# Substitutions at the interface of a minibinder and a helix-hairpin-helix domain

The most distinctive residue of this site is a tyrosine, the only aromatic side chain in a patch made mostly of small and aliphatic residues and lysines. It belongs to the target, a helix-hairpin-helix DNA-binding motif class 1 domain-containing protein from unclassified Smithella.

Target sequence: MGAVKRLALGMKFDLNKATKDDLLLVKGIGESTAGKILDLRGRLNRFRNIEQLMEIKGIKERRLAEIRKYLYVEKHSR

The tyrosine is Y70. Around it lie L7, A8 and L9 on one helix, L24 and L25 on another, and the lysines K5, K27 and K69. The binder is a 71-residue minibinder that meets this surface with two helices, called here the first and the second.

Starting design, the first template: PKLLNLDLNEEEKEVMLKILAPFRKGVADGLEEAAQKAEGAGDSPALRGVIDSAVSFSDIMNQMMEEVRDS

Structure prediction before any mutation:
Amino acid sequence: MGAVKRLALGMKFDLNKATKDDLLLVKGIGESTAGKILDLRGRLNRFRNIEQLMEIKGIKERRLAEIRKYLYVEKHSR
Amino acid sequence: PKLLNLDLNEEEKEVMLKILAPFRKGVADGLEEAAQKAEGAGDSPALRGVIDSAVSFSDIMNQMMEEVRDS
Repeated sequence: MGAVKRLALGMKFDLNKATKDDLLLVKGIGESTAGKILDLRGRLNRFRNIEQLMEIKGIKERRLAEIRKYLYVEKHSR
Repeated sequence: PKLLNLDLNEEEKEVMLKILAPFRKGVADGLEEAAQKAEGAGDSPALRGVIDSAVSFSDIMNQMMEEVRDS
């Protein structure tokens, strides 16, 4: 299923599985920020919640709210 | 803020959701086709426009369907 169809159907991307191309779909995320997100994901081994994106300079509550339209973090049982 | 401001019984909710789902799928298919055409043509501004439209459409559809379920 193509990325645009997924977005139109409300099917967000799992931040821990998102490719660079998926991140670039997010309005306001360019190459530099996408790189920082992937680097942070690697340093954390995985995101445990989407709020961890705020460790990146320039990502605060308002910007995170926009990001939540595209991305989510899959919750685990533990 | 509400988009629809409806007061629906359970039968009306079911009918509305049965209409909205195939409508959403049809629009989503059309947006995907438009994105593929823009990408194949190398038309980056058109592709960005289609992506932004898909997200805006999804927001509106999510809000409408939630209001129907909660009405």

Structures and effects alike are computed from modelled interfaces; nothing here has been measured. Each round changes the current template, and a variant replaces it only if it ranks better.

## 1. R to Q at position 24

R24 sits on the binder's first helix. Its side chain hydrogen-bonds to the backbone of target A8 and L9 and rests against L9. The substitution is predicted to be advantageous, and Q24 enters the template. Q24 keeps the bond to A8 and the contact with L9, while binder D59 loses its salt bridge with K69. One plausible reason is that an uncharged side chain suits a lysine-rich target better than a positive one.

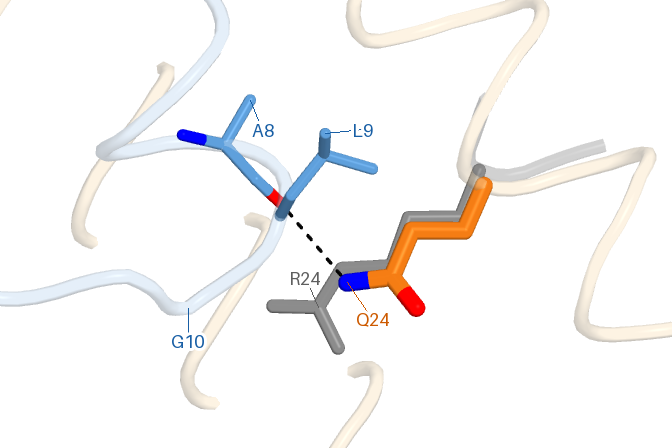
Close-up of R to Q at position 24, old side chain gray and new one orange, with target residues A8, L9 and G10 in blue. Dashes in these pictures mark polar contacts in a single prediction; the description keeps to bonds found in a majority of the models.

## 2. L to I at position 31

L31, also on the first helix, makes only light contact with target V4 and A8. Replacing it with isoleucine keeps the size and the greasy character but changes the branching. The predicted effect is strongly negative, and the template stands. The model no longer settles on a dependable binding pose. So slight a contact does not explain so large a loss.

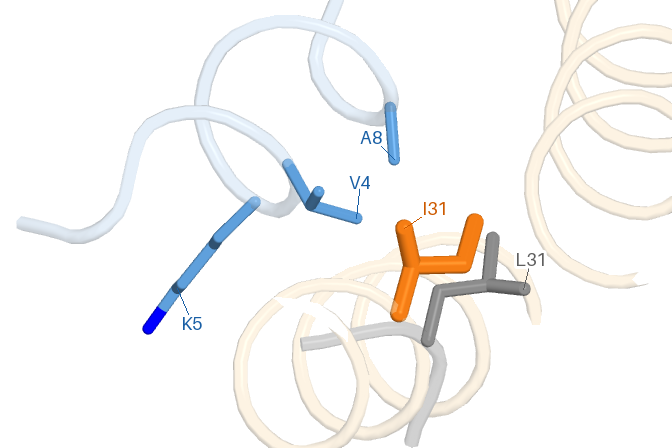
Close-up of L to I at position 31, laid onto the template's pose, with target residues V4, K5 and A8.

## 3. N to D at position 62

N62 lies towards the end of the second helix and has no lasting contact with the target in this template. Aspartate is almost the same size but carries a negative charge. This variant ranks far worse and is dropped. No reliable pose remains from which to read new contacts, and the old ones offer no explanation.

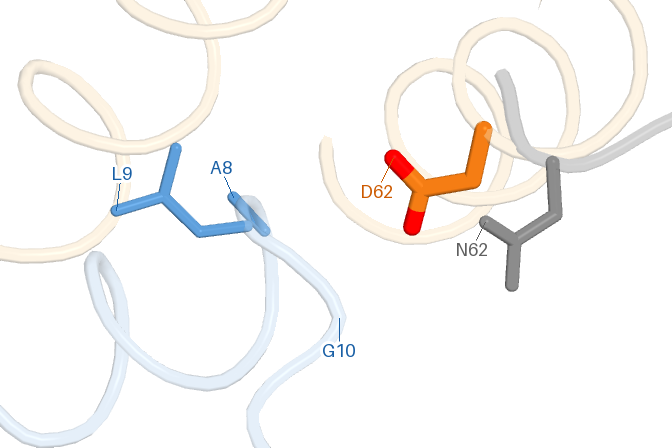
Close-up of N to D at position 62, laid onto the template's pose, with target residues A8, L9 and G10.

## 4. R to K at position 48, with A to P at position 54

Both residues are on the second helix. R48 hydrogen-bonds through its side chain to the backbone of target L24 and L25; A54 nestles against L7 and A8. Together the substitutions are predicted to be severely damaging, so neither is kept. The binding pose is lost. Proline fits poorly inside a helix, which may contribute, but the pair does not show which change matters more.

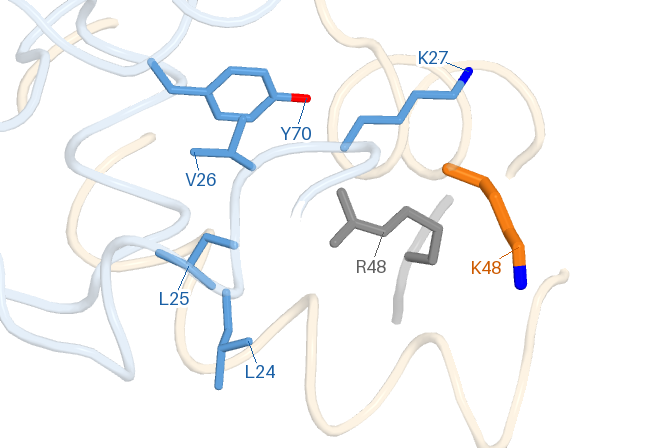
Close-up of R to K at position 48, laid onto the template's pose, with target residues L24, L25, V26, K27 and Y70.

## 5. A to G at position 54

Here A54 changes alone, from a small side chain touching L7 and A8 to none at all. The predicted effect is again strongly negative, and alanine stays. The model finds no trustworthy pose for the variant. The likely reason is the loss of the methyl group that fills the space beside these two target residues.

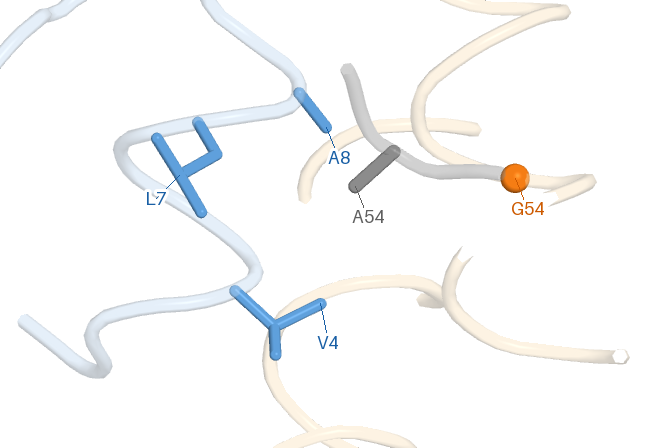
Close-up of A to G at position 54, laid onto the template's pose, with target residues V4, L7 and A8.

## 6. R to E at position 48

R48, still bonded to the backbone of L24 and L25, now gives way to a shorter side chain of opposite charge. Far worse is the ranking, and R48 remains in the template. With the pose gone, no replacement contacts can be described. Glutamate probably cannot reproduce arginine's hydrogen bonds to this stretch of backbone.

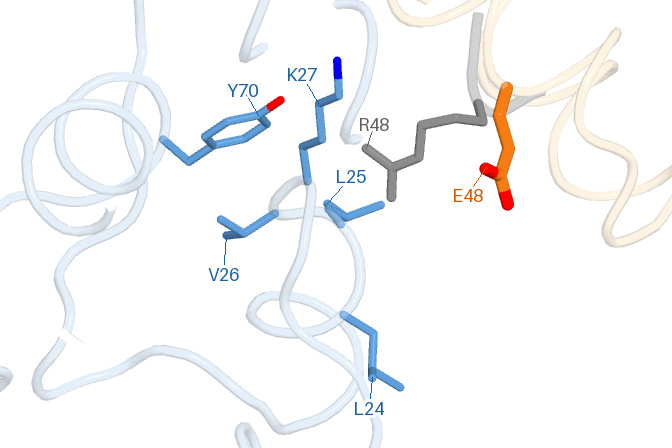
Close-up of R to E at position 48, laid onto the template's pose, with target residues L24, L25, V26, K27 and Y70.

## 7. Q to R at position 24, with D to N at position 52

The first substitution restores the original arginine where Q24 bonds to the backbone of A8 and touches L9. The second removes the charge of D52, a second-helix residue lying lightly against K27 and Y70. The pair is predicted to be highly damaging and is rejected.

The binder shifts on the target. R24 bonds to the backbone of L9 instead of A8, and N52 only brushes L24 and L25. New salt bridges form from E32 to K5 and from D59 to K27, yet they do not rescue the design. Losing a negative charge near K27 may hurt, though the two changes cannot be separated.

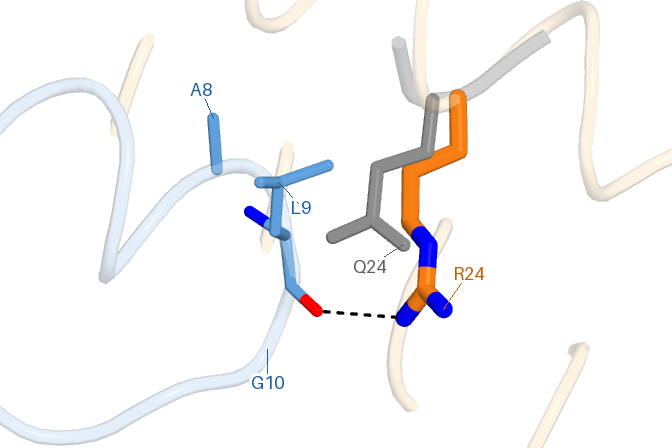
Close-up of Q to R at position 24, with the template binder laid onto the variant's pose and target residues A8, L9 and G10.

## 8. L to N at position 17, with S to G at position 58

L17, on the first helix, has no lasting contact with the target. S58, on the second, hydrogen-bonds to the backbone of L7 and sits against A8. The combination ranks better, and both substitutions join the template.

N17 still touches nothing, and G58 makes only faint contact with L7, A8 and G10. Elsewhere, Q24 gains a bond to the backbone of L9 and N62 one to the backbone of G10, while K25 comes near the like-charged K5. The smaller glycine may allow a closer fit, but the credit cannot be divided between the two.

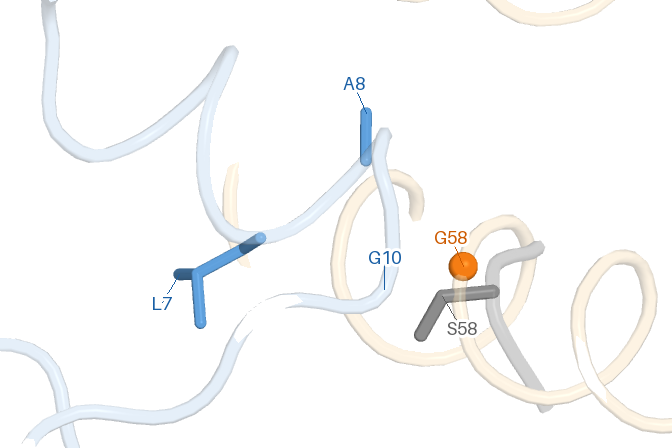
Close-up of S to G at position 58, with target residues L7, A8 and G10.

## 9. N to D at position 62

The same exchange as before now meets a different template, in which N62 bonds to the backbone of G10 and lies against it. It is still predicted to be very damaging, and asparagine is retained. D62 merely grazes L9 and G10, and the hydrogen bond is gone. The likely reason is that the charged acid does not replace the neutral amide's bond to G10.

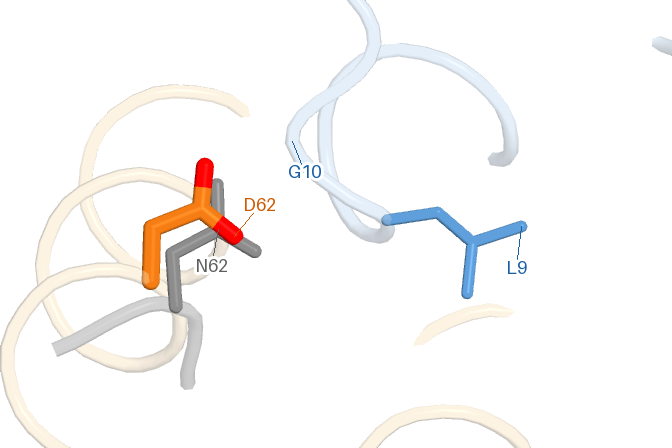
Close-up of N to D at position 62, with target residues L9 and G10.

## 10. G to R at position 58

G58 makes faint contact with L7, A8 and G10. Arginine puts a long, charged side chain in its place. The predicted effect is strongly negative, and glycine stays. R58 does find partners, resting on L7 and G10 and bonding to the backbone of K69. In exchange, Q24 loses its bond to L9, A54 its contact with A8 and V55 its contact with K69. Sheer bulk in a tight spot is the probable cause.

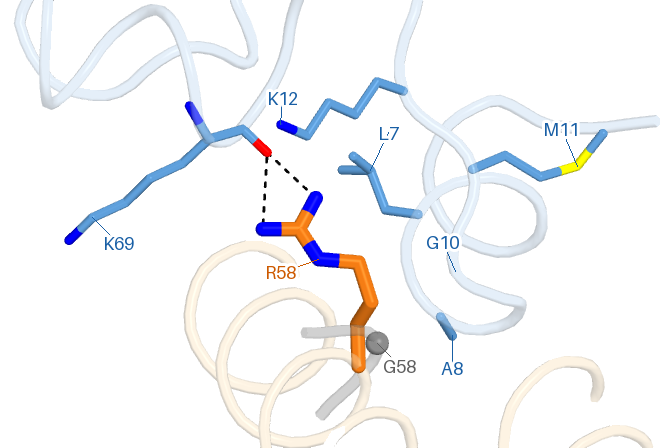
Close-up of G to R at position 58, with target residues L7, A8, G10, M11, K12 and K69.

## 11. I to V at position 51, with N to D at position 62

I51, on the second helix, rests on L25, and N62 holds the backbone of G10. The double variant ranks far worse and is set aside. V51 keeps its contact with L25, and D52 even gains a hydrogen bond to Y70, but D62 only skims L9 and G10. The weakened hold on G10 is the likelier culprit, though the pair does not prove it.

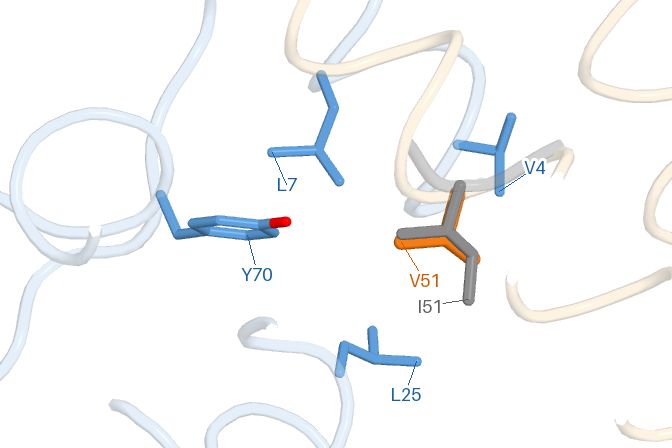
Close-up of I to V at position 51, with target residues V4, L7, L25 and Y70.

## 12. Q to T at position 24, with E to M at position 32

Both positions are on the first helix. Q24 bonds to the backbone of A8 and L9 and touches L9. E32 sits against G2 and K5 and bonds to the backbone of V4 and K5. Changing both is predicted to be extremely damaging; the template is unchanged. No dependable pose survives. Methionine has neither the charge nor the hydrogen-bonding ability of E32, a probable part of the loss, but threonine's share is unknown.

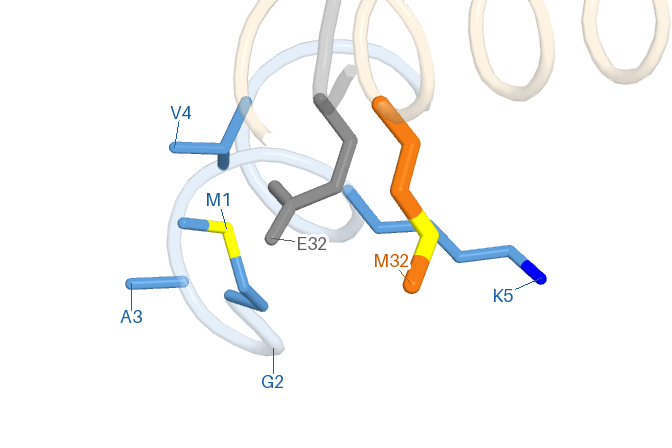
Close-up of E to M at position 32, with target residues M1, G2, A3, V4 and K5.

## 13. A to S at position 54, with N to R at position 62

A54 rests on A8, while N62 bonds to the backbone of G10 and lies against it. Serine adds a hydroxyl group to the first; arginine brings length and charge to the second. This pair also ranks far worse, leaving the template as it was. The model offers no settled pose. Arginine may be too large beside G10, but the separate effects remain unresolved.

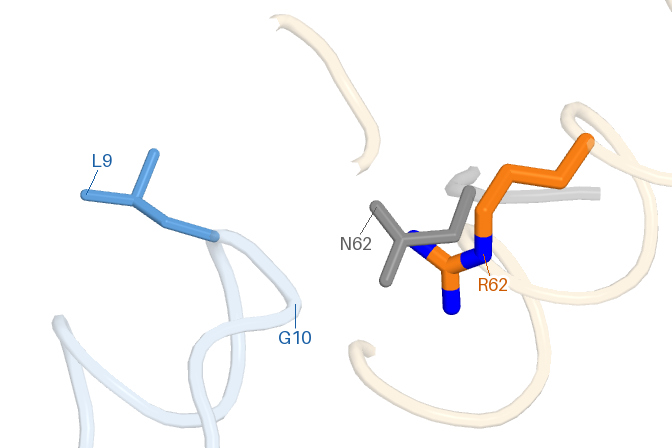
Close-up of N to R at position 62, laid onto the template's pose, with target residues L9 and G10.

## 14. Q to I at position 24, with D to Q at position 52

Q24 again holds the backbone of A8 and L9, and D52 lies lightly against K27 and Y70. With isoleucine and glutamine in their places, the predicted effect is strongly negative, and neither is adopted. The pose dissolves. Isoleucine's side chain cannot form hydrogen bonds, which probably matters here, although the change at position 52 may also contribute.

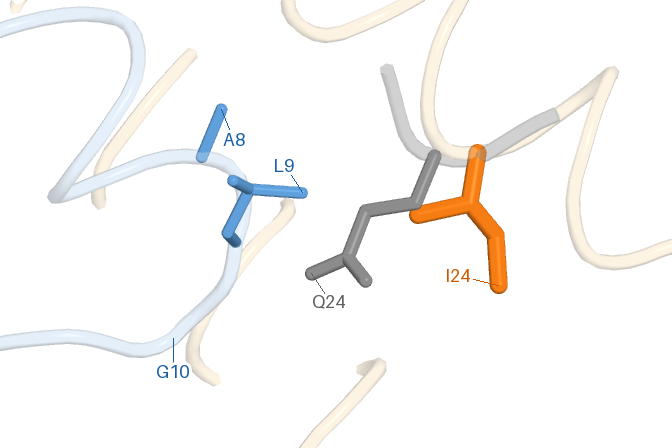
Close-up of Q to I at position 24, with target residues A8, L9 and G10.

## 15. K to S at position 25, with P to K at position 45

K25, on the first helix, lies near K5 of the target, positive beside positive. P45, at the second helix, has no lasting contact. The double substitution is predicted to be advantageous, and S25 and K45 enter the template. S25 lightly touches L9; K45 remains away from the target. Relief of the repulsion from K5 is a likely reason, but K45 has not been tested apart from it.

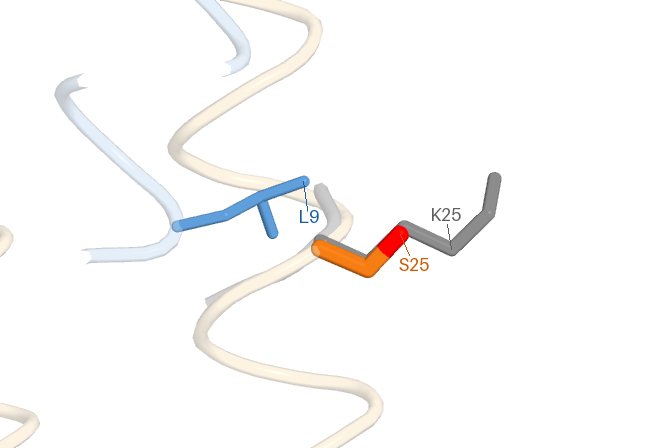
Close-up of K to S at position 25, with target residue L9.

## 16. Q to R at position 24, with V to Y at position 55

Q24 bonds to the backbone of A8 and L9. V55, on the second helix, fits against L7, K69 and Y70. Together, arginine and tyrosine rank worse, though not drastically so, and the template holds. R24 keeps only the bond to L9, and Y55 loses its contact with Y70. A28 also leaves K5, while I51 gains L25. The larger ring may fit less well than valine, but R24 could equally carry the cost.

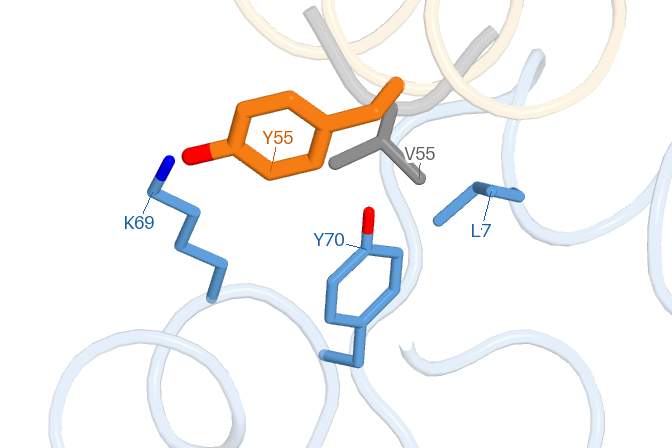
Close-up of V to Y at position 55, with target residues L7, K69 and Y70.

## 17. I to V at position 51, with N to D at position 62

This pair returns on the newer template, where I51 lightly touches V4, L7, L25 and Y70, and N62 still bonds to G10. The predicted effect is negative, but less severe than before. V51 settles against L25, and D62 retains only slight contact with L9 and G10. Loss of the bond to G10 again offers a reasonable, unproven explanation.

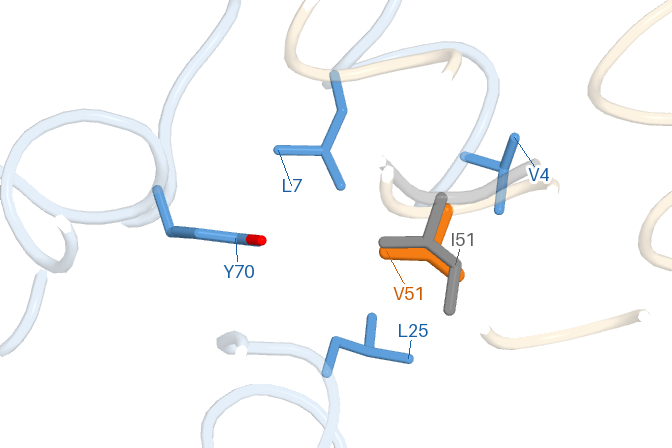
Close-up of I to V at position 51, with target residues V4, L7, L25 and Y70.

## 18. R to Q at position 48

R48 now bonds to the backbone of L25, lies along K27 and hydrogen-bonds to Y70. Glutamine is polar but shorter and uncharged. Alone, it is predicted to be severely damaging, and arginine stays. Q48 only grazes L25, K27 and Y70. It is probably too short to hold all three.

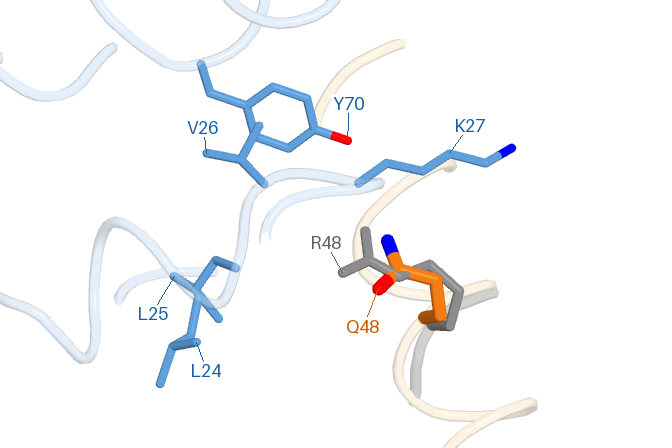
Close-up of R to Q at position 48, with target residues L24, L25, V26, K27 and Y70.

## 19. N to D at position 62, with E to R at position 66

N62 bonds to the backbone of G10; E66, further along the second helix, has no lasting contact. This time the pair is predicted to be tolerated, ranking level with the template, which is not replaced. Neither D62 nor R66 keeps a steady contact with the target. The contacts do not explain why losing the bond to G10 costs so little here. R66 might offset the new negative charge, but nothing isolates that effect.

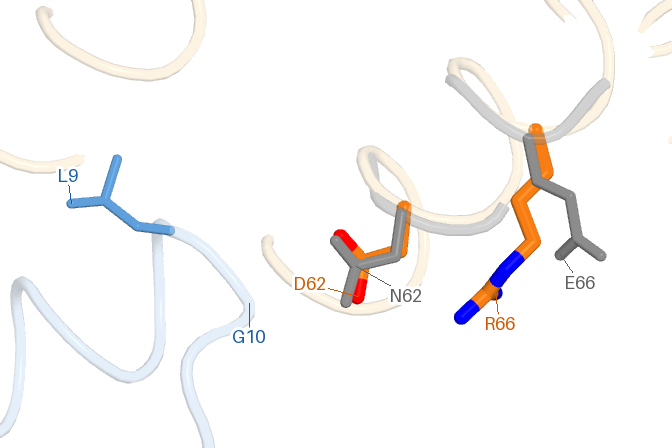
Close-up of N to D at position 62 and E to R at position 66, with target residues L9 and G10.

## The final design

The best design overall is the template from round 15, carrying N17, Q24, S25, K45 and G58. It ranks far better than the starting design, and its modelled interface is well defined.

Final sequence: PKLLNLDLNEEEKEVMNKILAPFQSGVADGLEEAAQKAEGAGDSKALRGVIDSAVSFGDIMNQMMEEVRDS

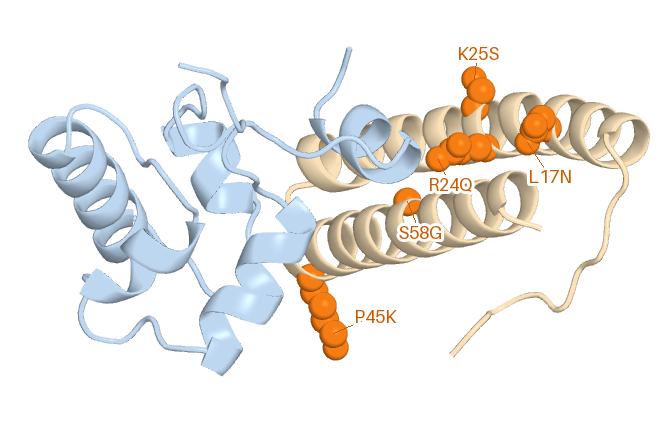
The whole final complex, target pale blue and binder pale orange, with the side chains that differ from the start as orange spheres.

## What this target wants from a binder

On the first helix, the predictions favor a neutral side chain at position 24 that can hydrogen-bond to the backbone of A8 and L9. Glutamine does this best among those tried, although every alternative to it was tested alongside another change. Acids suit the region around K5: D29 forms a salt bridge there, and E32 also reaches the backbone of V4 and K5. D29 was never varied, and E32 only in company. A positive charge at position 25 is probably best avoided.

On the second helix, the clearest demand is arginine at position 48, where glutamate and glutamine each fail alone. Position 54 wants alanine: glycine alone is damaging, and proline and serine fare badly in pairs. Position 58 favors glycine over arginine, while its advantage over serine is tied to N17. D52 pairs with K27 in the final model, and V55 covers L7, K69 and Y70, so an acid and a compact greasy residue look sensible there.

Asparagine at position 62 is the safer choice for holding G10, but the penalty for aspartate depends on the rest of the design. Leucine at position 31 also deserves to be kept, for reasons the contacts do not reveal. Overall, the predictions favor small residues against A8, acids near K5 and K27, and side chains able to hydrogen-bond to exposed backbone. They disfavor bulk at position 58 and the loss of arginine at position 48.